The target was a transcriptional regulator of the AsnC family from Thermoprotei.

Target sequence: MAKSAAIVLIQTEIGAESKVLDELYKIPEVKEAYVVYGTYDVVVKIEAEALEKIREIVTNHVRRLPDIRTTVTMIVVEERMKSSPSH

Starting nanobody, numbered sequentially along the chain: EVQLVESGGGVVQPGGSLRLSCAASGFTFSGYFMYWYRQAAGIERELIASISPRSRTDYVDSVKGRFTISRDNSENTMYLQMNSLRAEDTGLYYCAAFPAVFLDNDPRGGRMYWGQGTLVTVSS

Structure prediction before any mutation:
């Protein structure tokens, strides 16, 4: 079975965005994360062997970080990678 | 209120075919990943096929080329076409569903929903 991926949208406490970003990168399954402007403050991509593992990571690691207010998890349906740009 | 009801199981000879159905209700079907699992006696439940909300499919090696998962979002139904059945395919087949998007406070969030299963017996 192919690996599973999710995009997690996170609202943090005011001023905690960079600290949350640092903590997210301690989670091995986190592949990339961004502080953004808008309704949410941080966006993170998680990759794991199965959907049950993604649920465990979100529930037990991401949501338990201090200064997180809310999360929305979106399971990746299709991913296309731009591996090597050629000009 | 979430319900998954499997049907189409039965007794079939080796080499035969069956088509399983999973009728879903109580949630927005088109927004869910759908799965077939099977469980042989004394063995853990095993994921065998998956289909995304946009009908991207994946299979374990032991069923590739023999089984085809599909979905009809207008009828809230998922299917498993099983061909070239073998004795080792015998077991209880479960439909399962997982939401593509969930909030941290959603009672459905991040949980797998299960049907009660339909029995497939491949025997002479």
């Amino acid at each position: 079975m192919a690996k599973s991926a999710a995009i997690v949208l996170i609202q943090t406490e005011i001023g905690a965005e960079s600290k949350v970003l640092d903590e997210l990168y301690k989670i091995p399954e986190v592949k990339e994360a961004y502080v953004v402007y808008g309704t949410y403050d941080v966006v993170v991509k998680i990759e794991a062997e199965a959907l049950e593992k993604i649920r465990e990571i979100v529930t037990n690691h991401v949501r338990r970080l201090p200064d997180i207010r809310t999360t929305v998890t979106m399971i990746v349906v299709e991913e296309r990678m731009k591996s090597s740009p050629s000009h | 209120e979430v319900q998954l009801v499997e049907s189409g199981g039965g007794v079939v000879q080796p080499g035969g075919s069956l088509r399983l159905s999973c009728a879903a209700s109580g949630f927005t079907f088109s927004g869910y990943f759908m799965y077939w699992y099977r469980q042989a006696a004394g063995i853990e439940r095993e994921l065998i096929a998956s289909i995304s909300p946009r009908s991207r499919t994946d299979y374990v090696d032991s069923v590739k080329g023999r089984f085809t998962i599909s979905r009809d979002n207008s009828e809230n139904t998922m299917y498993l076409q099983m061909n070239s059945l073998r004795a080792e395919d015998t077991g209880l087949y479960y439909c399962a569903a997982f939401p593509a998007v969930f909030l941290d406070n959603d009672p459905r969030g991040g949980r797998m929903y299960w049907g009660q299963g339909t029995l497939v017996t491949v025997s002479s």

All structures and binding outcomes here came from computation, and nothing was measured.

The first mutant combined Arg56Lys in the nanobody's CDR2 loop with Phe102Trp in CDR3, and it was strongly favored by the calculation. Lys56, like the arginine, only grazed the target's Val77 and Glu78. Trp102 kept the phenylalanine's contacts with target Thr73 and Ile75 and also reached Ile54. Its larger ring may have covered more hydrophobic surface, though neither replacement was tested alone. Both entered the baseline, the best design so far.

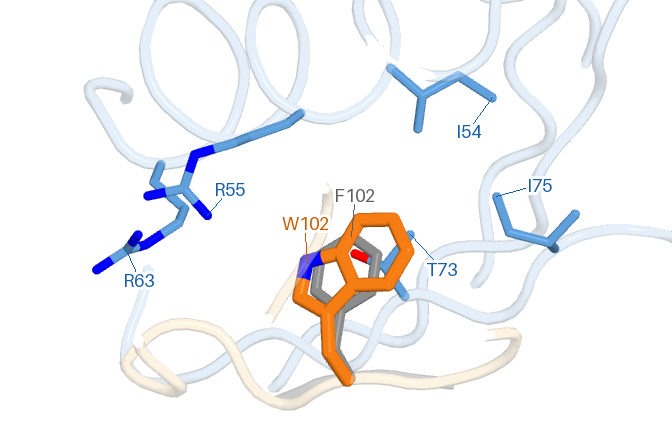
Phe102Trp, with the old side chain in gray, the new one in orange, and target Ile54, Arg55, Arg63, Thr73 and Ile75 in blue. In every panel, a dashed line is a polar contact in that particular model; the text counts only contacts that most of the models share.

Trp102Phe with Gly110Pro, both in CDR3, was far inferior to that baseline by the score. The smaller ring no longer reached the target's Ile54. Proline made little contact and may have constrained the loop, since neighboring Gly109 lost its backbone hydrogen bond to target Arg55.

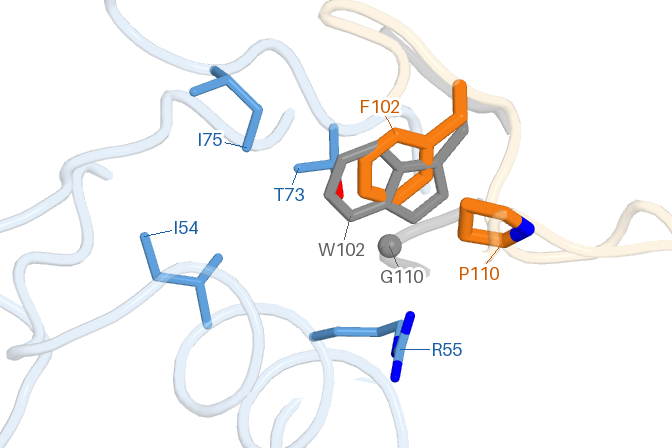
Trp102Phe and Gly110Pro beside target Ile54, Arg55, Thr73 and Ile75.

Pairing Asp58Ile in CDR2 with Asp104Leu in CDR3 left the score about level, so the baseline stayed. Position 58 lost touch with the target's Met1. Leu104 gave up a salt bridge to target Arg63, but still lay against that residue and kept the backbone pairing with Thr71.

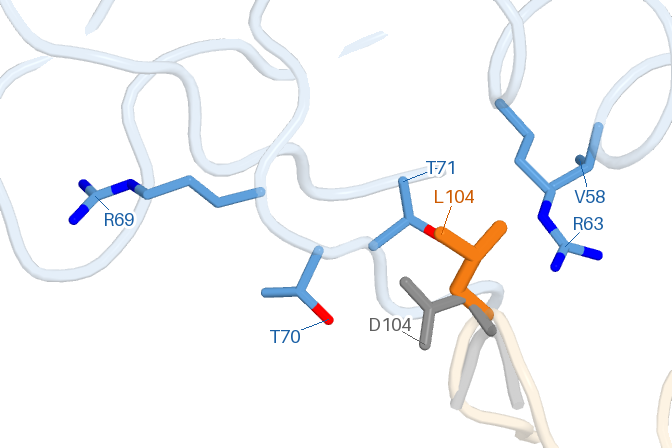
Asp104Leu near target Arg63, Thr70 and Thr71.

The calculation heavily disfavored the CDR3 mutant carrying Val101Gly and Arg111Pro. In the baseline, Val101 rested against the target's Met74 and Arg111 against its Arg55. The mutant could not be placed reliably, so its contacts were unknown. Glycine loosens a backbone and proline restricts it, and either might have upset the loop.

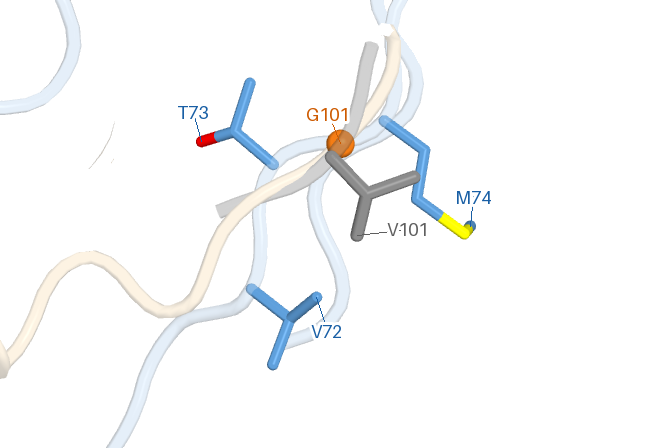
Val101Gly with target Val72, Thr73 and Met74.

Tyr35Ile in CDR1 and Leu103Thr in CDR3 were together superior by the score, and became part of the baseline. Both smaller side chains made lighter contact, position 35 with the target's Leu51 and position 103 with its Val72, so the contacts did not explain the gain. Threonine's preference for extended backbones might have suited a segment running alongside a target strand.

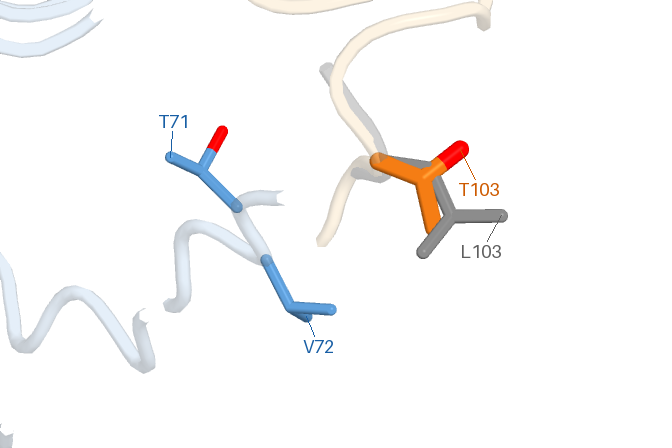
Leu103Thr next to target Thr71 and Val72.

A mutant with Phe98Leu and Gly110Asp, both in CDR3, was sharply disfavored. Leu98 still met the target's Leu51 but no longer spanned to Ile75. Asp110 formed hydrogen bonds with target Arg55 and Thr59, while the binder's Asp104 lost its backbone bond to target Arg63. The polar gains apparently did not offset the losses.

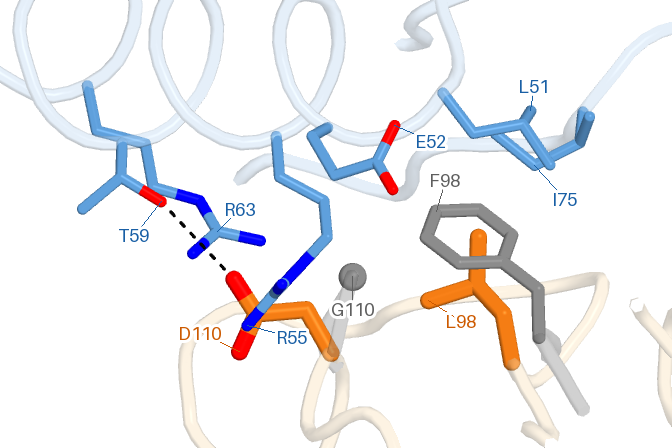
Phe98Leu and Gly110Asp among target Leu51, Arg55, Thr59 and Ile75.

When Phe98Leu was paired with Val101Gly instead, the result was again far inferior by the score. Leucine fell short of the target's Ile75, and glycine, lacking a side chain, only skimmed its Met74. Each replacement had now appeared in two large setbacks, suggesting that hydrophobic bulk mattered along this stretch of CDR3.

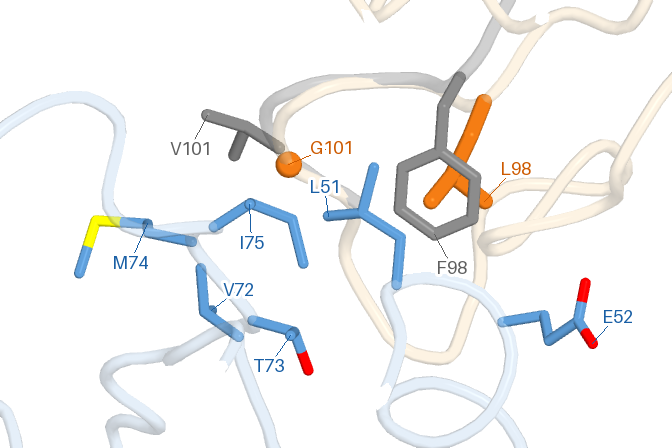
Phe98Leu and Val101Gly with target Leu51, Met74 and Ile75.

Trp102Tyr plus Asp104Ser was disfavored by the calculation. Tyrosine held the backbone bond to target Thr73 but lost contact with Ile54 and Ile75, whereas serine preserved the aspartate's hydrogen bonds to target Arg63 and Thr71. The smaller ring with its polar hydroxyl therefore seemed the likelier cause.

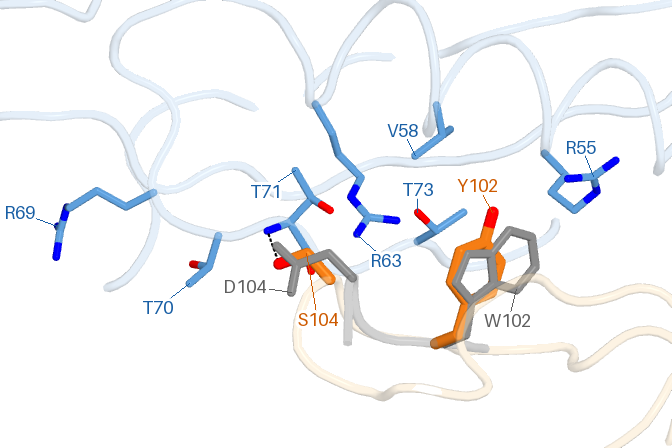
Trp102Tyr and Asp104Ser near target Arg55, Arg63, Thr71 and Thr73.

Next came Phe33Tyr in CDR1 with Thr103Pro in CDR3, a combination inferior by the score. Phe33 had nestled against the target's Ile75 and Val77, but tyrosine left the former and hardly met the latter, perhaps because its hydroxyl suited that nonpolar patch poorly. Proline's contacts were as faint as threonine's, although adjacent Asp104 lost its backbone bond to target Arg63.

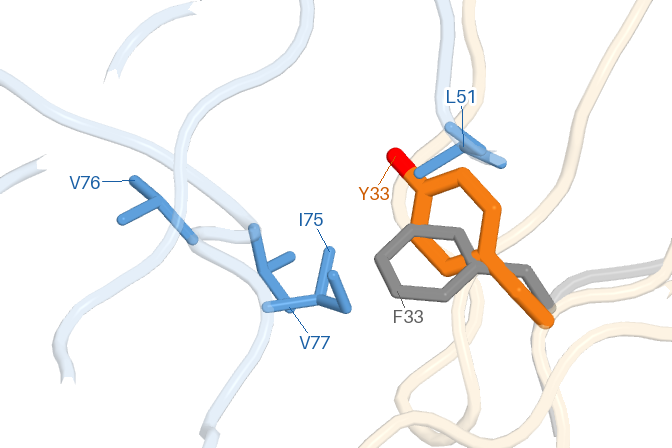
Phe33Tyr beside target Leu51, Ile75, Val76 and Val77.

The calculation also disfavored Asp58Tyr in CDR2 with Met112Asn in CDR3. Tyr58 made fuller contact than aspartate with the target's Met1 and Ala2. Asn112 exchanged methionine's contacts with Leu51 and Glu52 on the target helix for a hydrogen bond to Glu52. Elsewhere, the binder's Ser52 and Lys56 drew away from target Val77 and Glu78 respectively, so a shift in CDR2 may have contributed.

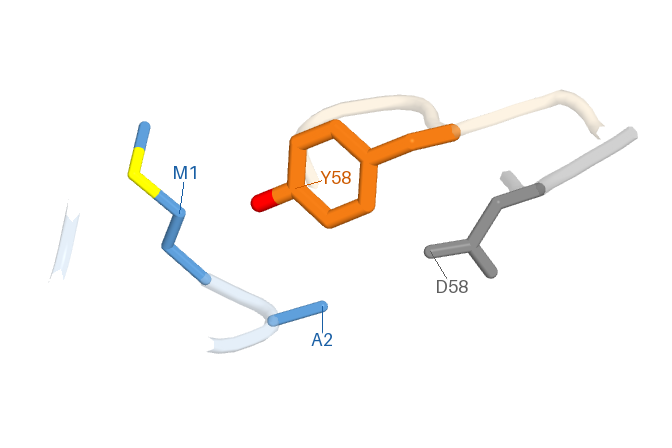
Asp58Tyr with target Met1 and Ala2.

Phe33Leu in CDR1, made alongside Gly109Ser in CDR3, proved much inferior by the score. Leucine touched the target's Leu51 in place of Ile75 and Val77, while serine retained glycine's backbone bond to target Arg55. As with Tyr33, losing the hold on that hydrophobic patch was a plausible cause.

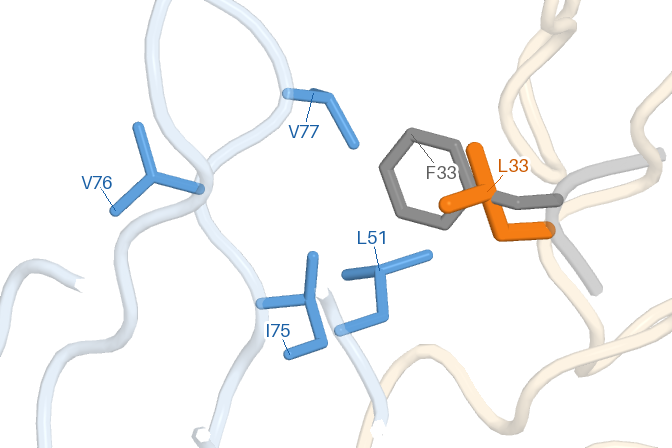
Phe33Leu near target Leu51, Ile75, Val76 and Val77.

Two CDR3 replacements, Ala100Val and Arg111Asp, were strongly disfavored together. Asp111 turned a close approach of like charges into a salt bridge with the target's Arg55, and Val100 kept the backbone bond to its Ile75. However, the binder's Phe33 and Ser52 both parted from target Val77. The branched valine may have nudged the neighboring loops.

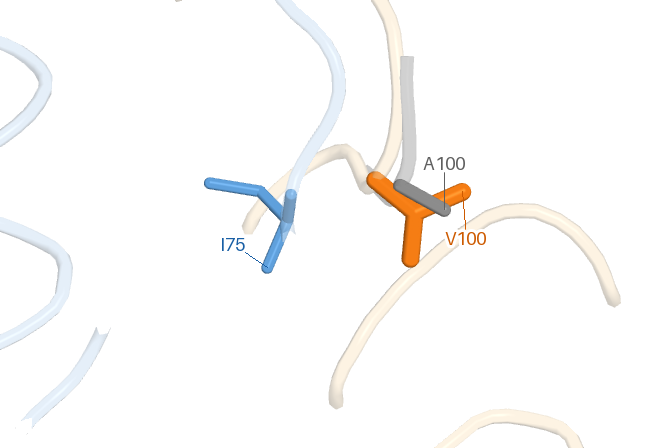
Ala100Val beside target Ile75.

Lys56Arg with Val101Ile was neither favored nor disfavored, and was not carried forward. Arginine added a salt bridge to the target's Glu78, and isoleucine reached its Val72 while keeping Met74. Restoring arginine at no evident cost hinted that Trp102 had driven the first mutant's gain.

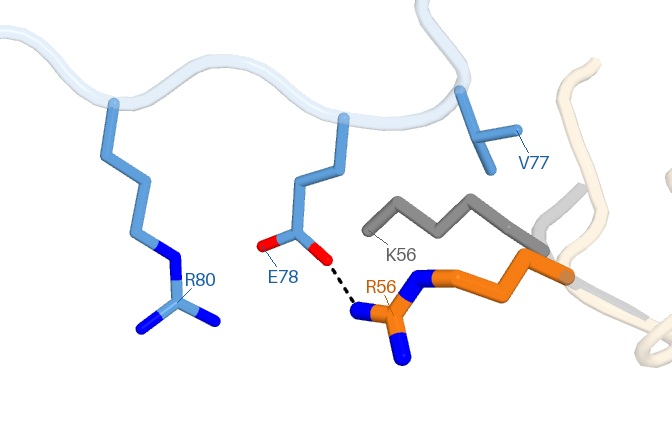
Lys56Arg with target Val77, Glu78 and Arg80.

Ile35Leu in CDR1 and Ser52Thr in CDR2 came out about even by the score, leaving the baseline unchanged. Leucine sat more firmly against the target's Leu51, and threonine met its Val77 as serine had. These conservative replacements seemed to be tolerated.

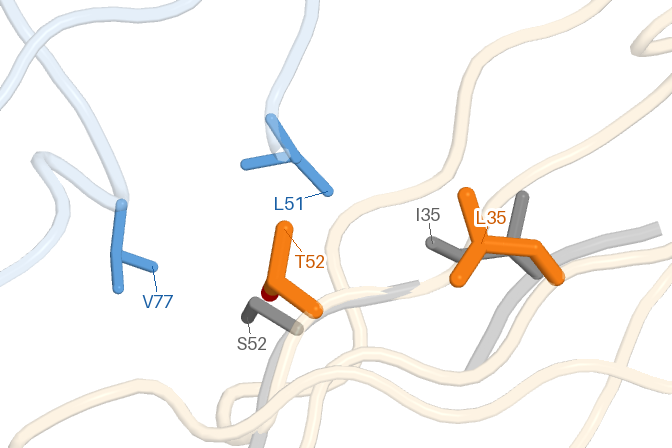
Ile35Leu and Ser52Thr next to target Leu51 and Val77.

With Ala100Tyr and Arg111Glu, the nanobody was far inferior by the score. Tyr100 kept the backbone bond to target Ile75 but gained no contact from its ring, and Glu111, despite its complementary charge, only brushed target Arg55. Enlarging residue 100 while making 111 acidic had now fared badly twice, though the two effects could not be separated.

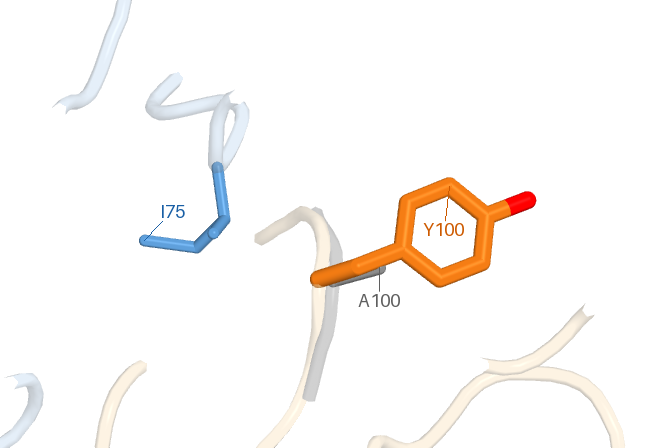
Ala100Tyr beside target Ile75.

Asp104His and Met112Ala, both in CDR3, were favored by the calculation and joined the baseline. Histidine kept the hydrogen bonds to the target's Arg63 and Thr71, and leaned against Thr70 instead of Arg63. Alanine gave up methionine's contacts with target Leu51 and Glu52, which the binder's Phe33 and Phe98 respectively picked up. Phe98 also lost target Ile75 and Trp102 lost target Ile54, so neither contact appeared essential, and the contacts offered no clear reason for the gain.

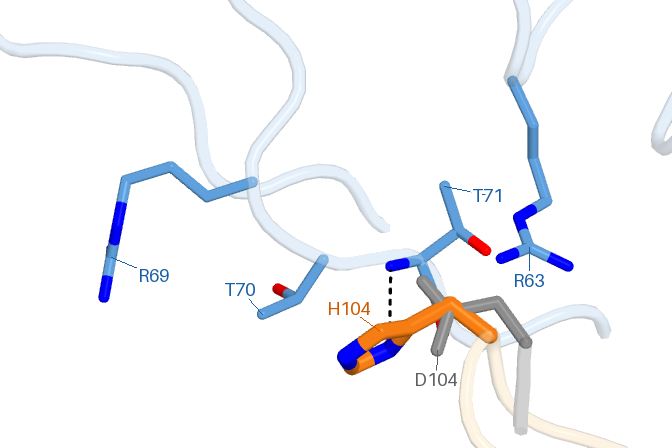
Asp104His among target Arg63, Arg69, Thr70 and Thr71.

That mutant was the best overall, far superior to the start by the score and with a confidently predicted interface. It carried Tyr35Ile, Arg56Lys, Phe102Trp, Leu103Thr, Asp104His and Met112Ala.

Final sequence: EVQLVESGGGVVQPGGSLRLSCAASGFTFSGYFMIWYRQAAGIERELIASISPRSKTDYVDSVKGRFTISRDNSENTMYLQMNSLRAEDTGLYYCAAFPAVWTHNDPRGGRAYWGQGTLVTVSS

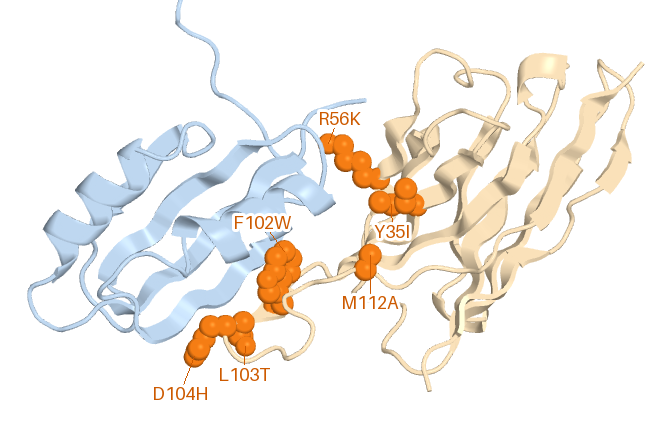
The whole final complex, with the target in pale blue, the nanobody in pale orange and side chains that differ from the start as orange spheres.

For this target, the predictions favored a CDR3 running along the target's strand, with binder residues 100, 102 and 104 bonded backbone to backbone with Ile75, Thr73 and Thr71. Around that pairing they favored hydrophobic side chains: Phe33 against the target's Ile75 and Val77, Phe98 against its Leu51, valine or isoleucine at 101 against its Met74, and Trp102 over its Thr73 and Ile75. Binder position 104 did not need a negative charge. Ile35 with Thr103, and His104 with Ala112, were favored as pairs, while conservative changes at binder positions 35, 52 and 56 were tolerated.

With the caveat that every replacement came with a partner, the predictions argued against shrinking the binder's aromatics at 33, 98 and 102, adding a hydroxyl at 33, placing glycine at 101 or proline at 103, 110 or 111, and combining Tyr58 with Asn112. They also favored keeping the small Ala100 together with Arg111, even though the target's nearby Arg55 seemed to invite an acidic partner.